The target is a putative snRNP Sm-like protein from the DPANN group.

Target sequence: MNDMNISRPFDLLNNAIGKPVLLKLKGNKQFRGKLQAFDQHMNVVLEEVDELEDGKKIETIGKALIRGDTIIYIAP

Starting binder sequence: QEILERDFESLLELAEEIIEEIAEEGDGEEIIFVFNDYRENSEYDLRKLLALIFSYRKNKKIKKPFKIRILFN

Predicted structure:
């Protein structure tokens, strides 16, 4: 499994574990939090999470599991 | 391809890890699960996730309560 040629994006994510990241989702929704885990499908777990809409914080959440097909991009 | 074939199993593995962590160490923390509102399989994935959570709560020792929110985006 791990010998496939998918390493560059996951290298960036591996280096970001334990650090804040911003996830941009469709519809002006974003989540900002510490990257805890991810998988090969870009499903992502964040902790210490701010839920944002139009860039404005609307709530603080303990953890988020975000299905990969909702994510437009991830910014470390 | 093989990555796509494991999409469901990989999601459940992540969910189980965070549920176990929060059930043991959480203090009323909220978990949000975010699914795509335009994908047919989101309901299927959601039903499987809820079954995992229910099985965990019924058959596992829960040390602290936790809250769950589901968001379809």
């Amino acid at each position: 499994m791990n010998d496939m040629n998918i390493s560059r994006p996951f290298d960036l994510l591996n280096n970001a574990i334990g650090k804040p990241v911003l996830l941009k989702l469709k519809g002006n929704k974003q989540f900002r939090g510490k990257l805890q885990a991810f998988d090969q499908h870009m499903n992502v777990v964040l902790e210490e999470v701010d839920e944002l809409e139009d860039g404005k914080k609307i709530e603080t959440i303990g953890k988020a599991l975000i299905r990969g097909d909702t994510i437009i991009y991830i910014a470390p | 391809q093989e990555i796509l074939e494991r999409d469901f199993e990989s999601l459940l593995e992540l969910a189980e890890e965070i549920i176990e962590e929060i059930a043991e160490e959480g203090d009323g923390e909220e978990i949000i699960f975010v699914f795509n509102d335009y994908r047919e399989n989101s309901e299927y994935d959601l039903r499987k996730l809820l079954a995992l959570i229910f099985s965990y709560r019924k058959n596992k020792k829960i040390k602290k309560p936790f809250k769950i929110r589901i968001l379809f985006n």

Every structure and every effect on binding described here is computed, not measured.

Q: What is the expected affinity change for the binder variant Glu21→Asp, Glu30→Ala, Phe35→Met?

A: A large decrease. In the starting design, helical Glu21 hydrogen-bonds to target Gln36 and forms a salt bridge with target Lys63, which a shorter aspartate may struggle to reach. On the binder's first strand, Glu30 pairs its backbone with target Gly62 and Lys63, and Phe35 rests against target Arg67. The variant cannot be placed reliably, so the cause is uncertain.

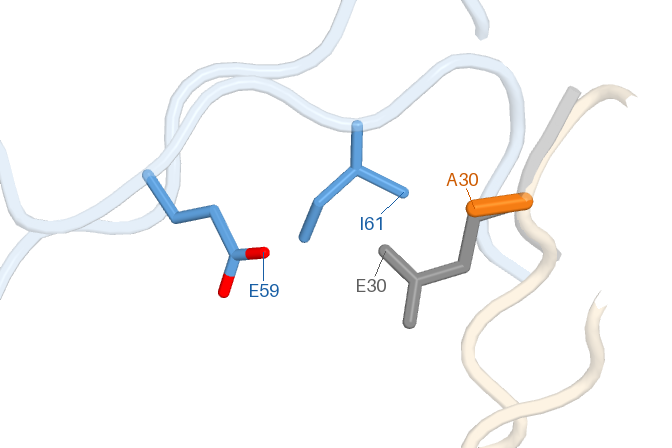
Glu30→Ala near target Glu59 and Ile61, with the old side chain gray, the new one orange and target residues blue. Each close-up shows one of several predicted models, with close polar atoms joined by dashes; the text follows the consensus of the predictions, so the two can differ.

Q: True or false: the Asp7→Tyr, Glu29→Ile variant is predicted to bind less tightly than the starting design.

A: True, far less tightly. Asp7, in the binder's first helix, lies against target His41 and forms a salt bridge with target Arg67, while loop residue Glu29 only grazes target Gly62. No dependable complex emerges, but tyrosine may be too bulky for position 7.

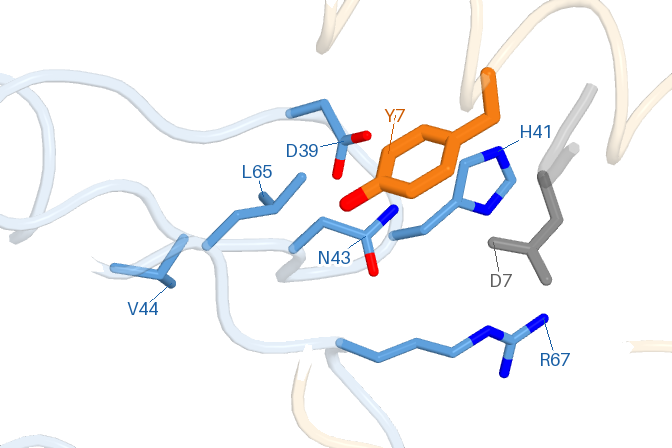
Asp7→Tyr, overlaid on the earlier pose, near target His41, Asn43 and Arg67.

Q: Are Glu30→Asp and Asn73→Phe expected to let the binder engage the target more strongly?

A: No, less strongly. Aspartate keeps the binder's negative charge near target Glu59. Asn73, on the binder's second strand, touches target Leu25 and Lys29 and hydrogen-bonds with target Lys26. A phenylalanine side chain cannot form such a bond, a possible cost, though the new arrangement is uncertain.

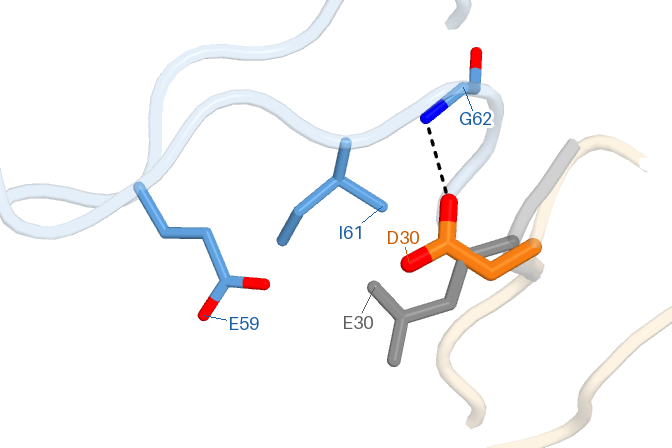
Glu30→Asp beside target Glu59, Ile61 and Gly62.

Q: Judge the Asn36→Leu, Asp37→Tyr, Tyr38→Glu variant: does predicted binding drop?

A: Yes, steeply. At the end of the binder's first strand, Asn36 hydrogen-bonds to target Lys26 and the backbone of target Asp69. In the following loop, Asp37 forms a salt bridge with that lysine and Tyr38 leans on it. The variant finds no clear position, plausibly because this polar network is dismantled.

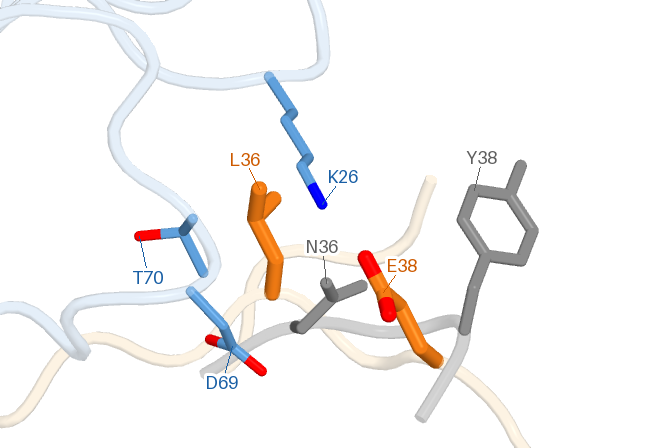
Asn36→Leu and Tyr38→Glu with target Lys26, Asp69 and Thr70.

Q: Would Glu21→Tyr with Ile32→Ser make the binder better?

A: Probably not; its predicted binding looks worse. Tyr21 touches target Lys63 but gives up the salt bridge and the hydrogen bond to target Gln36. On the binder's strand, Ser32 keeps the backbone pairing with target Lys63 and Leu65 and the contact with Ala64, yet loses isoleucine's hold on target Phe31 and Ile61. Either loss could matter.

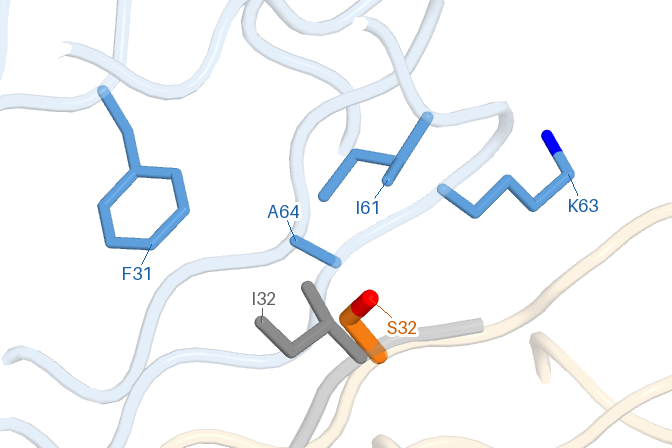
Ile32→Ser facing target Phe31, Ile61, Lys63 and Ala64.

Q: What is the predicted effect of Ile3→Phe and Glu30→Trp on binding?

A: Negative. Ile3, in the binder's opening loop, touches target Gln40, and Glu30 begins the strand pairing. Large rings may fit poorly at either site, but the modelled complex is too uncertain to tell.

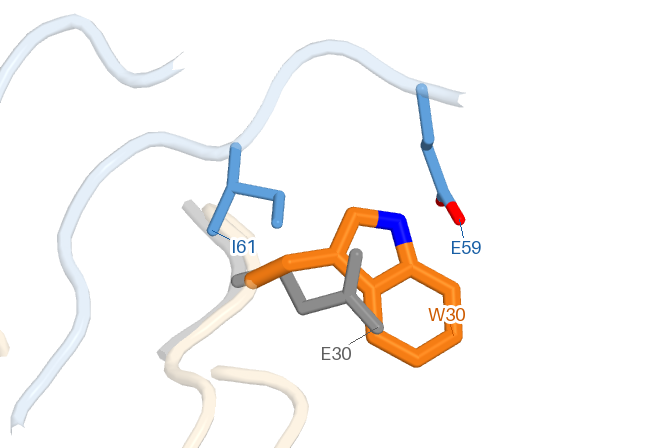
Glu30→Trp near target Glu59 and Ile61.

Q: What affinity change is expected from Ser10→Gly, Leu14→Phe, Glu21→Met and Phe35→Tyr?

A: A large decrease, with no trustworthy placement. On the binder's helix, Ser10 hydrogen-bonds to target Asp39, and Leu14 nestles among target Asp39, Asn43, Val45 and Leu65. Glycine removes the hydroxyl and tends to loosen helices, while phenylalanine may crowd the leucine's site. Met21 cannot form a salt bridge, and Tyr35 adds a hydroxyl to the ring that met target Arg67.

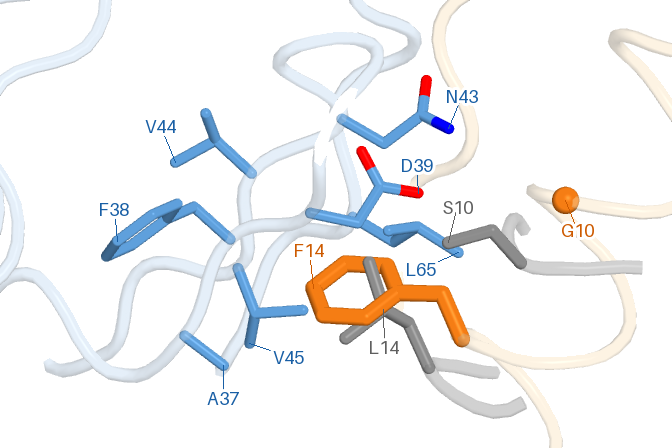
Leu14→Phe and Ser10→Gly with target Asp39, Asn43, Val45 and Leu65.

Q: True or false: the Asp7→Ser, Ile32→Leu variant is predicted to bind less tightly than the starting design.

A: False; it is predicted to bind more tightly, and it becomes the best design so far. Ser7 still touches target His41, without the hydrogen bond or the salt bridge to target Arg67, which binder Leu11 now contacts. Leu32 keeps the backbone pairing and covers target Phe31, Ile61 and Ala64, as isoleucine did. Its shape may suit that hydrophobic patch better, but the contacts do not explain the gain.

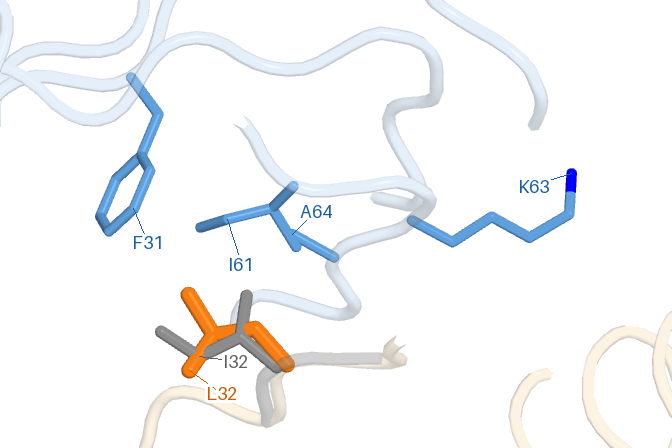
Ile32→Leu against target Phe31, Ile61, Lys63 and Ala64.

Q: Should Ser7→Thr, Leu14→Asp and Leu32→Asp let this binder engage the target more strongly?

A: No, far less strongly in the prediction, and without a settled position. Thr7 adds just a methyl group by target His41. The likelier trouble is charge where the binder's leucines covered hydrophobic surface: target Val45 and Leu65 for position 14, and target Phe31 and Ile61 for position 32. Burying a carboxylate without a partner is costly.

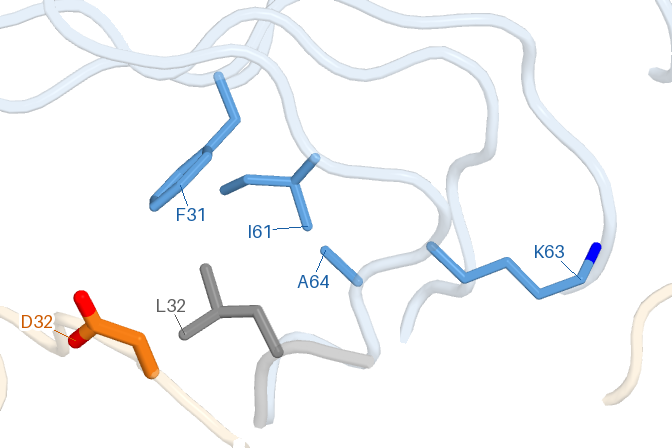
Leu32→Asp, overlaid on the earlier pose, by target Phe31, Ile61 and Ala64.

Q: Judge the Ser7→Leu, Val34→Trp variant: does modelled binding drop?

A: Yes, sharply. Binder Val34 fits against target Phe31 and Ile66 while its backbone pairs with target Leu65 and Arg67. Tryptophan could pry those strands apart, and Leu7 could crowd target His41. With no reliable complex, both remain guesses.

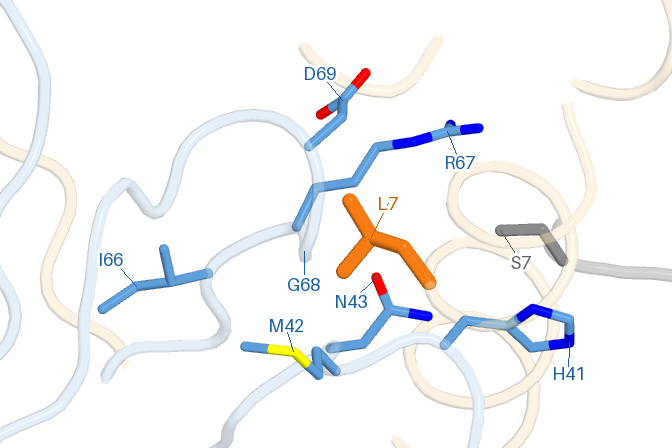
Ser7→Leu, overlaid on the earlier pose, near target His41, Asn43 and Arg67.

Q: Would Ile31→Lys with Leu32→Ser improve the binder?

A: Probably not; predicted binding looks much worse, and the placement is unclear. Binder Ile31 only brushes target Lys63, and lysine would bring a like charge there. Serine again appears in a losing variant at position 32, which suggests that target Phe31 and Ile61 need a hydrophobic partner.

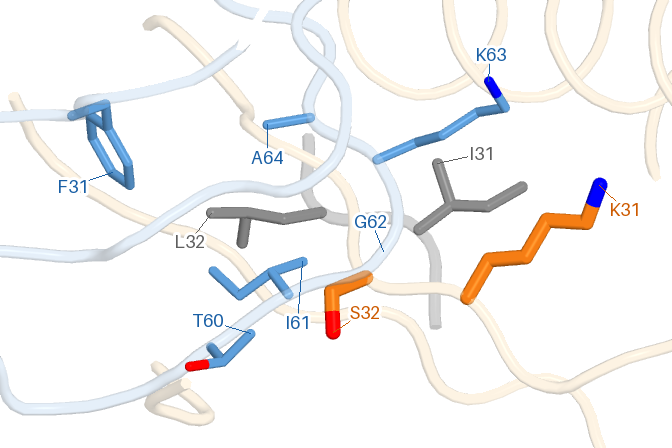
Leu32→Ser and Ile31→Lys, overlaid on the earlier pose, with target Phe31, Ile61 and Lys63.

Q: What is the computed effect of Asp45→Glu, Arg47→Glu and Arg69→Met on binding?

A: Negative. In the binder's second helix, Glu45 preserves the salt bridge to target Arg67, and position 47 makes no lasting contact either way. On the second strand, Met69 forfeits arginine's salt bridges to target Glu51 and Glu59, the most evident cost. Binder Phe35 also loses touch with target Arg67.

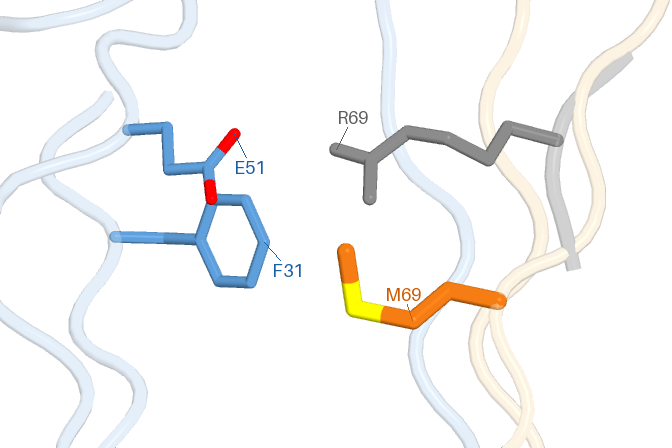
Arg69→Met near target Phe31 and Glu51, with the old binder overlaid on the new pose.

Q: What is the expected affinity change for Arg6→Glu, Arg69→Lys and Leu71→Gly?

A: A decrease. Binder position 6 only skims target His41, before and after. Lys69 keeps the salt bridge to target Glu59 but not Glu51, perhaps because arginine's broader charged group spans them better. Gly71 loses a light contact with target Lys29, Phe31 and Glu51, and may weaken the binder's strand.

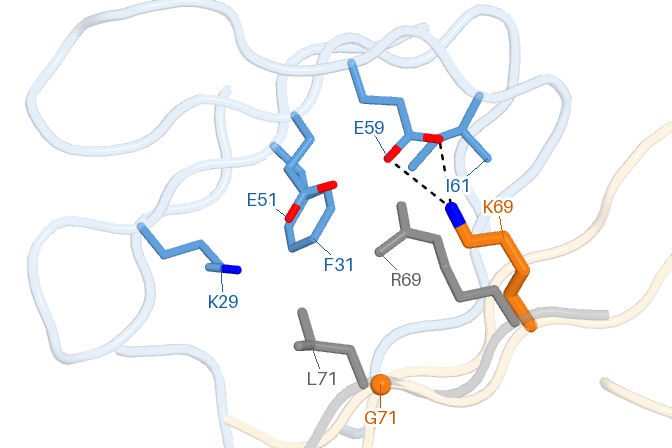
Arg69→Lys and Leu71→Gly with target Lys29, Phe31, Glu51 and Glu59.

Q: True or false: the Ile22→Tyr, Glu29→Asp, Glu30→Phe, Leu71→Asn variant is predicted to bind less tightly than the best design so far.

A: True, much less tightly. Binder Ile22 lies against target Lys63, with which Glu30 pairs its backbone, so rings at both positions might crowd that spot. Glu29 has no stable contact, and Leu71 only light ones. The variant has no convincing placement, leaving the cause open.

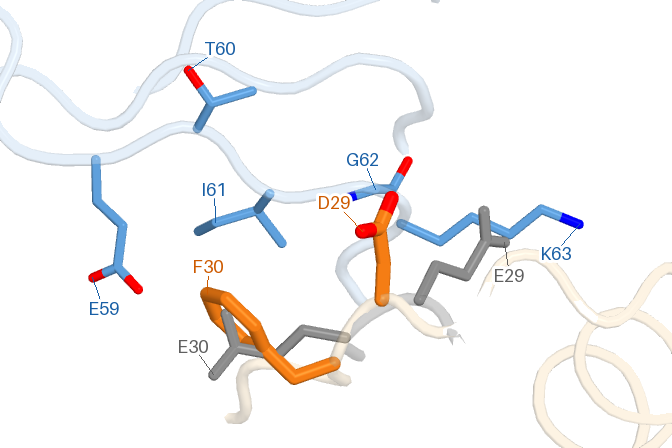
Glu30→Phe and Glu29→Asp beside target Glu59, Ile61, Gly62 and Lys63.

Q: Are Ser7→Asp, Ile22→Val, Arg39→Ser and Phe72→Lys expected to let the binder engage the target more strongly?

A: Yes, more strongly, and this is now the best design so far. The restored Asp7 hydrogen-bonds to target His41, Val22 keeps the contact with target Lys63, and Lys72 makes no lasting contact. Loop residue Ser39 grazes target Asp69. Nearby, binder Asn36 bonds to the side chain of target Asp69 instead of its backbone, and binder Ser42 meets target Arg67, though binder Asp37 loses its salt bridge to target Lys26. No single substitution can claim the gain.

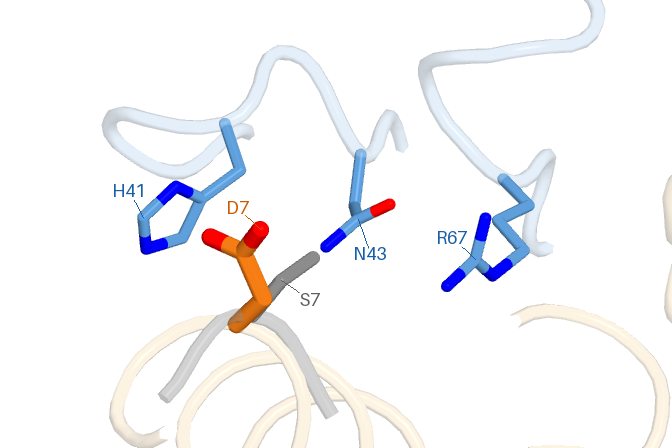
Ser7→Asp with target His41, Asn43 and Arg67.

Q: Judge the Asp7→Ser, Phe8→Leu, Ile18→Met variant: does predicted binding drop?

A: No, it climbs, and all three substitutions are kept. In the binder's first helix, Met18 retains target Val45 and Lys63 and also reaches Leu65, so its longer, flexible side chain may cover this surface better. Leu8, like the phenylalanine, has no stable target contact. Binder Asp37 regains its salt bridge to target Lys26. Ser7 gives up the hydrogen bonds to target His41; since improved variants have swapped serine and aspartate in both directions, neither is clearly superior.

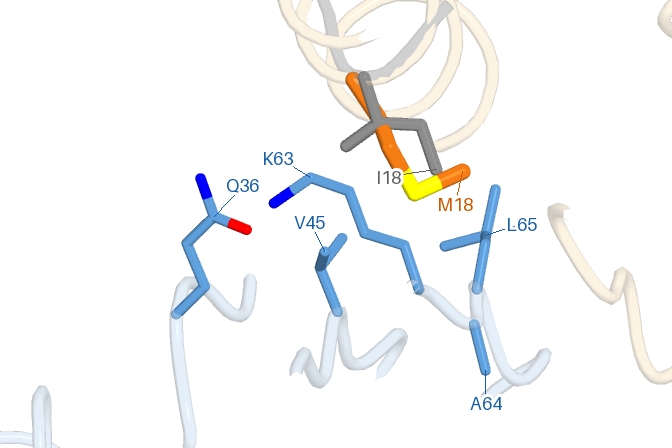
Ile18→Met near target Val45, Lys63 and Leu65.

Q: Would Leu11→Met, Glu30→Ile and Tyr44→Phe make the binder better?

A: Probably not; it is predicted to bind less well. Met11 keeps the contacts with target Asn43 and Leu65, Ile30 keeps the backbone pairing while removing the like charge near target Glu59, and position 44 makes no lasting contact. However, binder Leu14 loses target Leu65, and binder Asn36 loses its hydrogen bond to target Asp69.

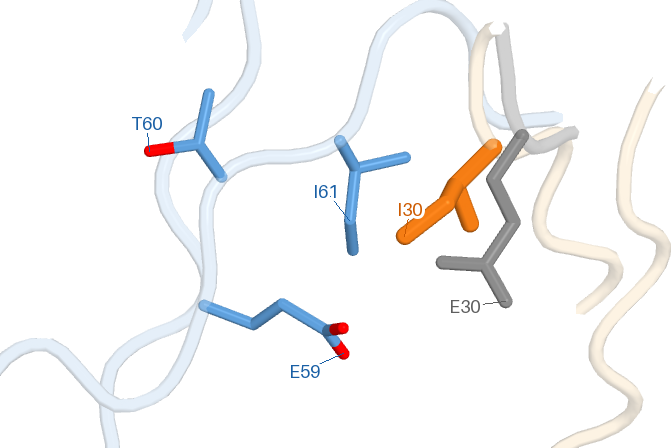
Glu30→Ile near target Glu59, Thr60 and Ile61.

Q: What is the predicted effect of Leu11→Met, Glu30→Ile and Lys48→Gln?

A: Negative. Binder position 48 has no stable target contact before or after, and Met11 and Ile30 behave as they just did. Binder Leu14 and Asn36 suffer the same losses, which points to the shared substitutions without separating them. Methionine may displace its helical neighbour Leu14 from target Leu65.

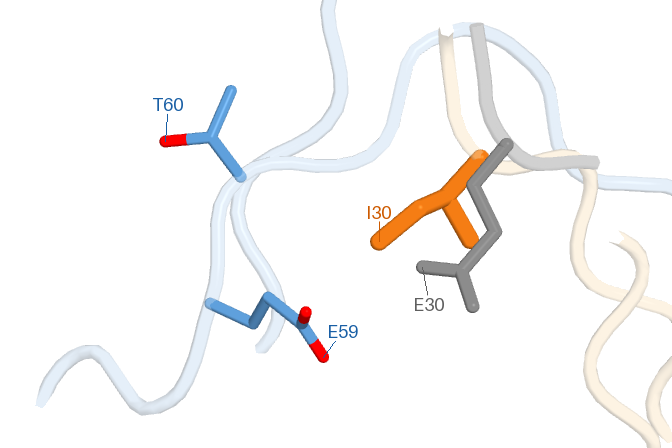
Glu30→Ile beside target Glu59 and Thr60.

The best design overall carries Asp7→Ser, Phe8→Leu, Ile18→Met, Ile22→Val, Ile32→Leu, Arg39→Ser and Phe72→Lys. It is predicted to bind far better than the starting design, with a confidently modelled interface.

Final binder sequence: QEILERSLESLLELAEEMIEEVAEEGDGEEILFVFNDYSENSEYDLRKLLALIFSYRKNKKIKKPFKIRILKN

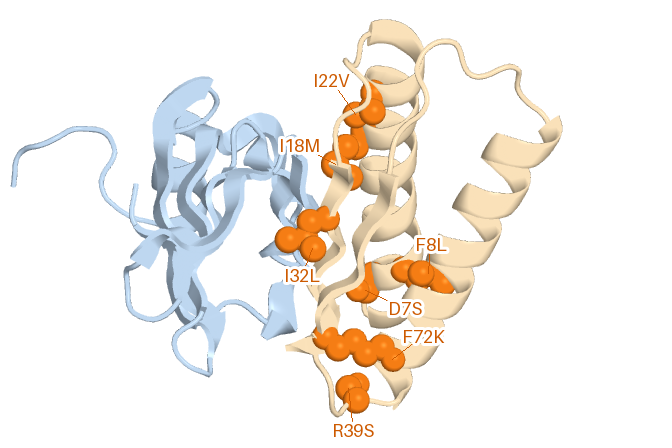
The final complex, with the target pale blue, the binder pale orange and side chains that differ from the start as orange spheres.

What does this target want from a binder? The predictions favor a strand, binder positions 30 to 34, that pairs its backbone with the target between Gly62 and Arg67. It presents medium-sized hydrophobic side chains: Leu32 against target Phe31 and Ile61, and Val34 against target Phe31 and Ile66. Alongside it, a helix lays Leu11, Leu14 and Met18 over the surface around target Val45 and Leu65, with a small polar residue at position 7 beside target His41.

Around that core, the predictions favor matched polar partners: binder Ser10 with target Asp39, Glu21 with target Gln36 and Lys63, Asn36 with target Asp69, Asp37 and Asn73 with target Lys26, an acid at position 45 with target Arg67, and Arg69 with target Glu51 and Glu59.

They disfavor serine or aspartate at binder position 32, charge at 14, bulky replacements at 7, 14 or 34, and loss of Arg69. Every variant that replaces binder Glu30 also fares worse, despite its like-charged neighbour, target Glu59. Because substitutions always come in groups here, each of these preferences is an inference.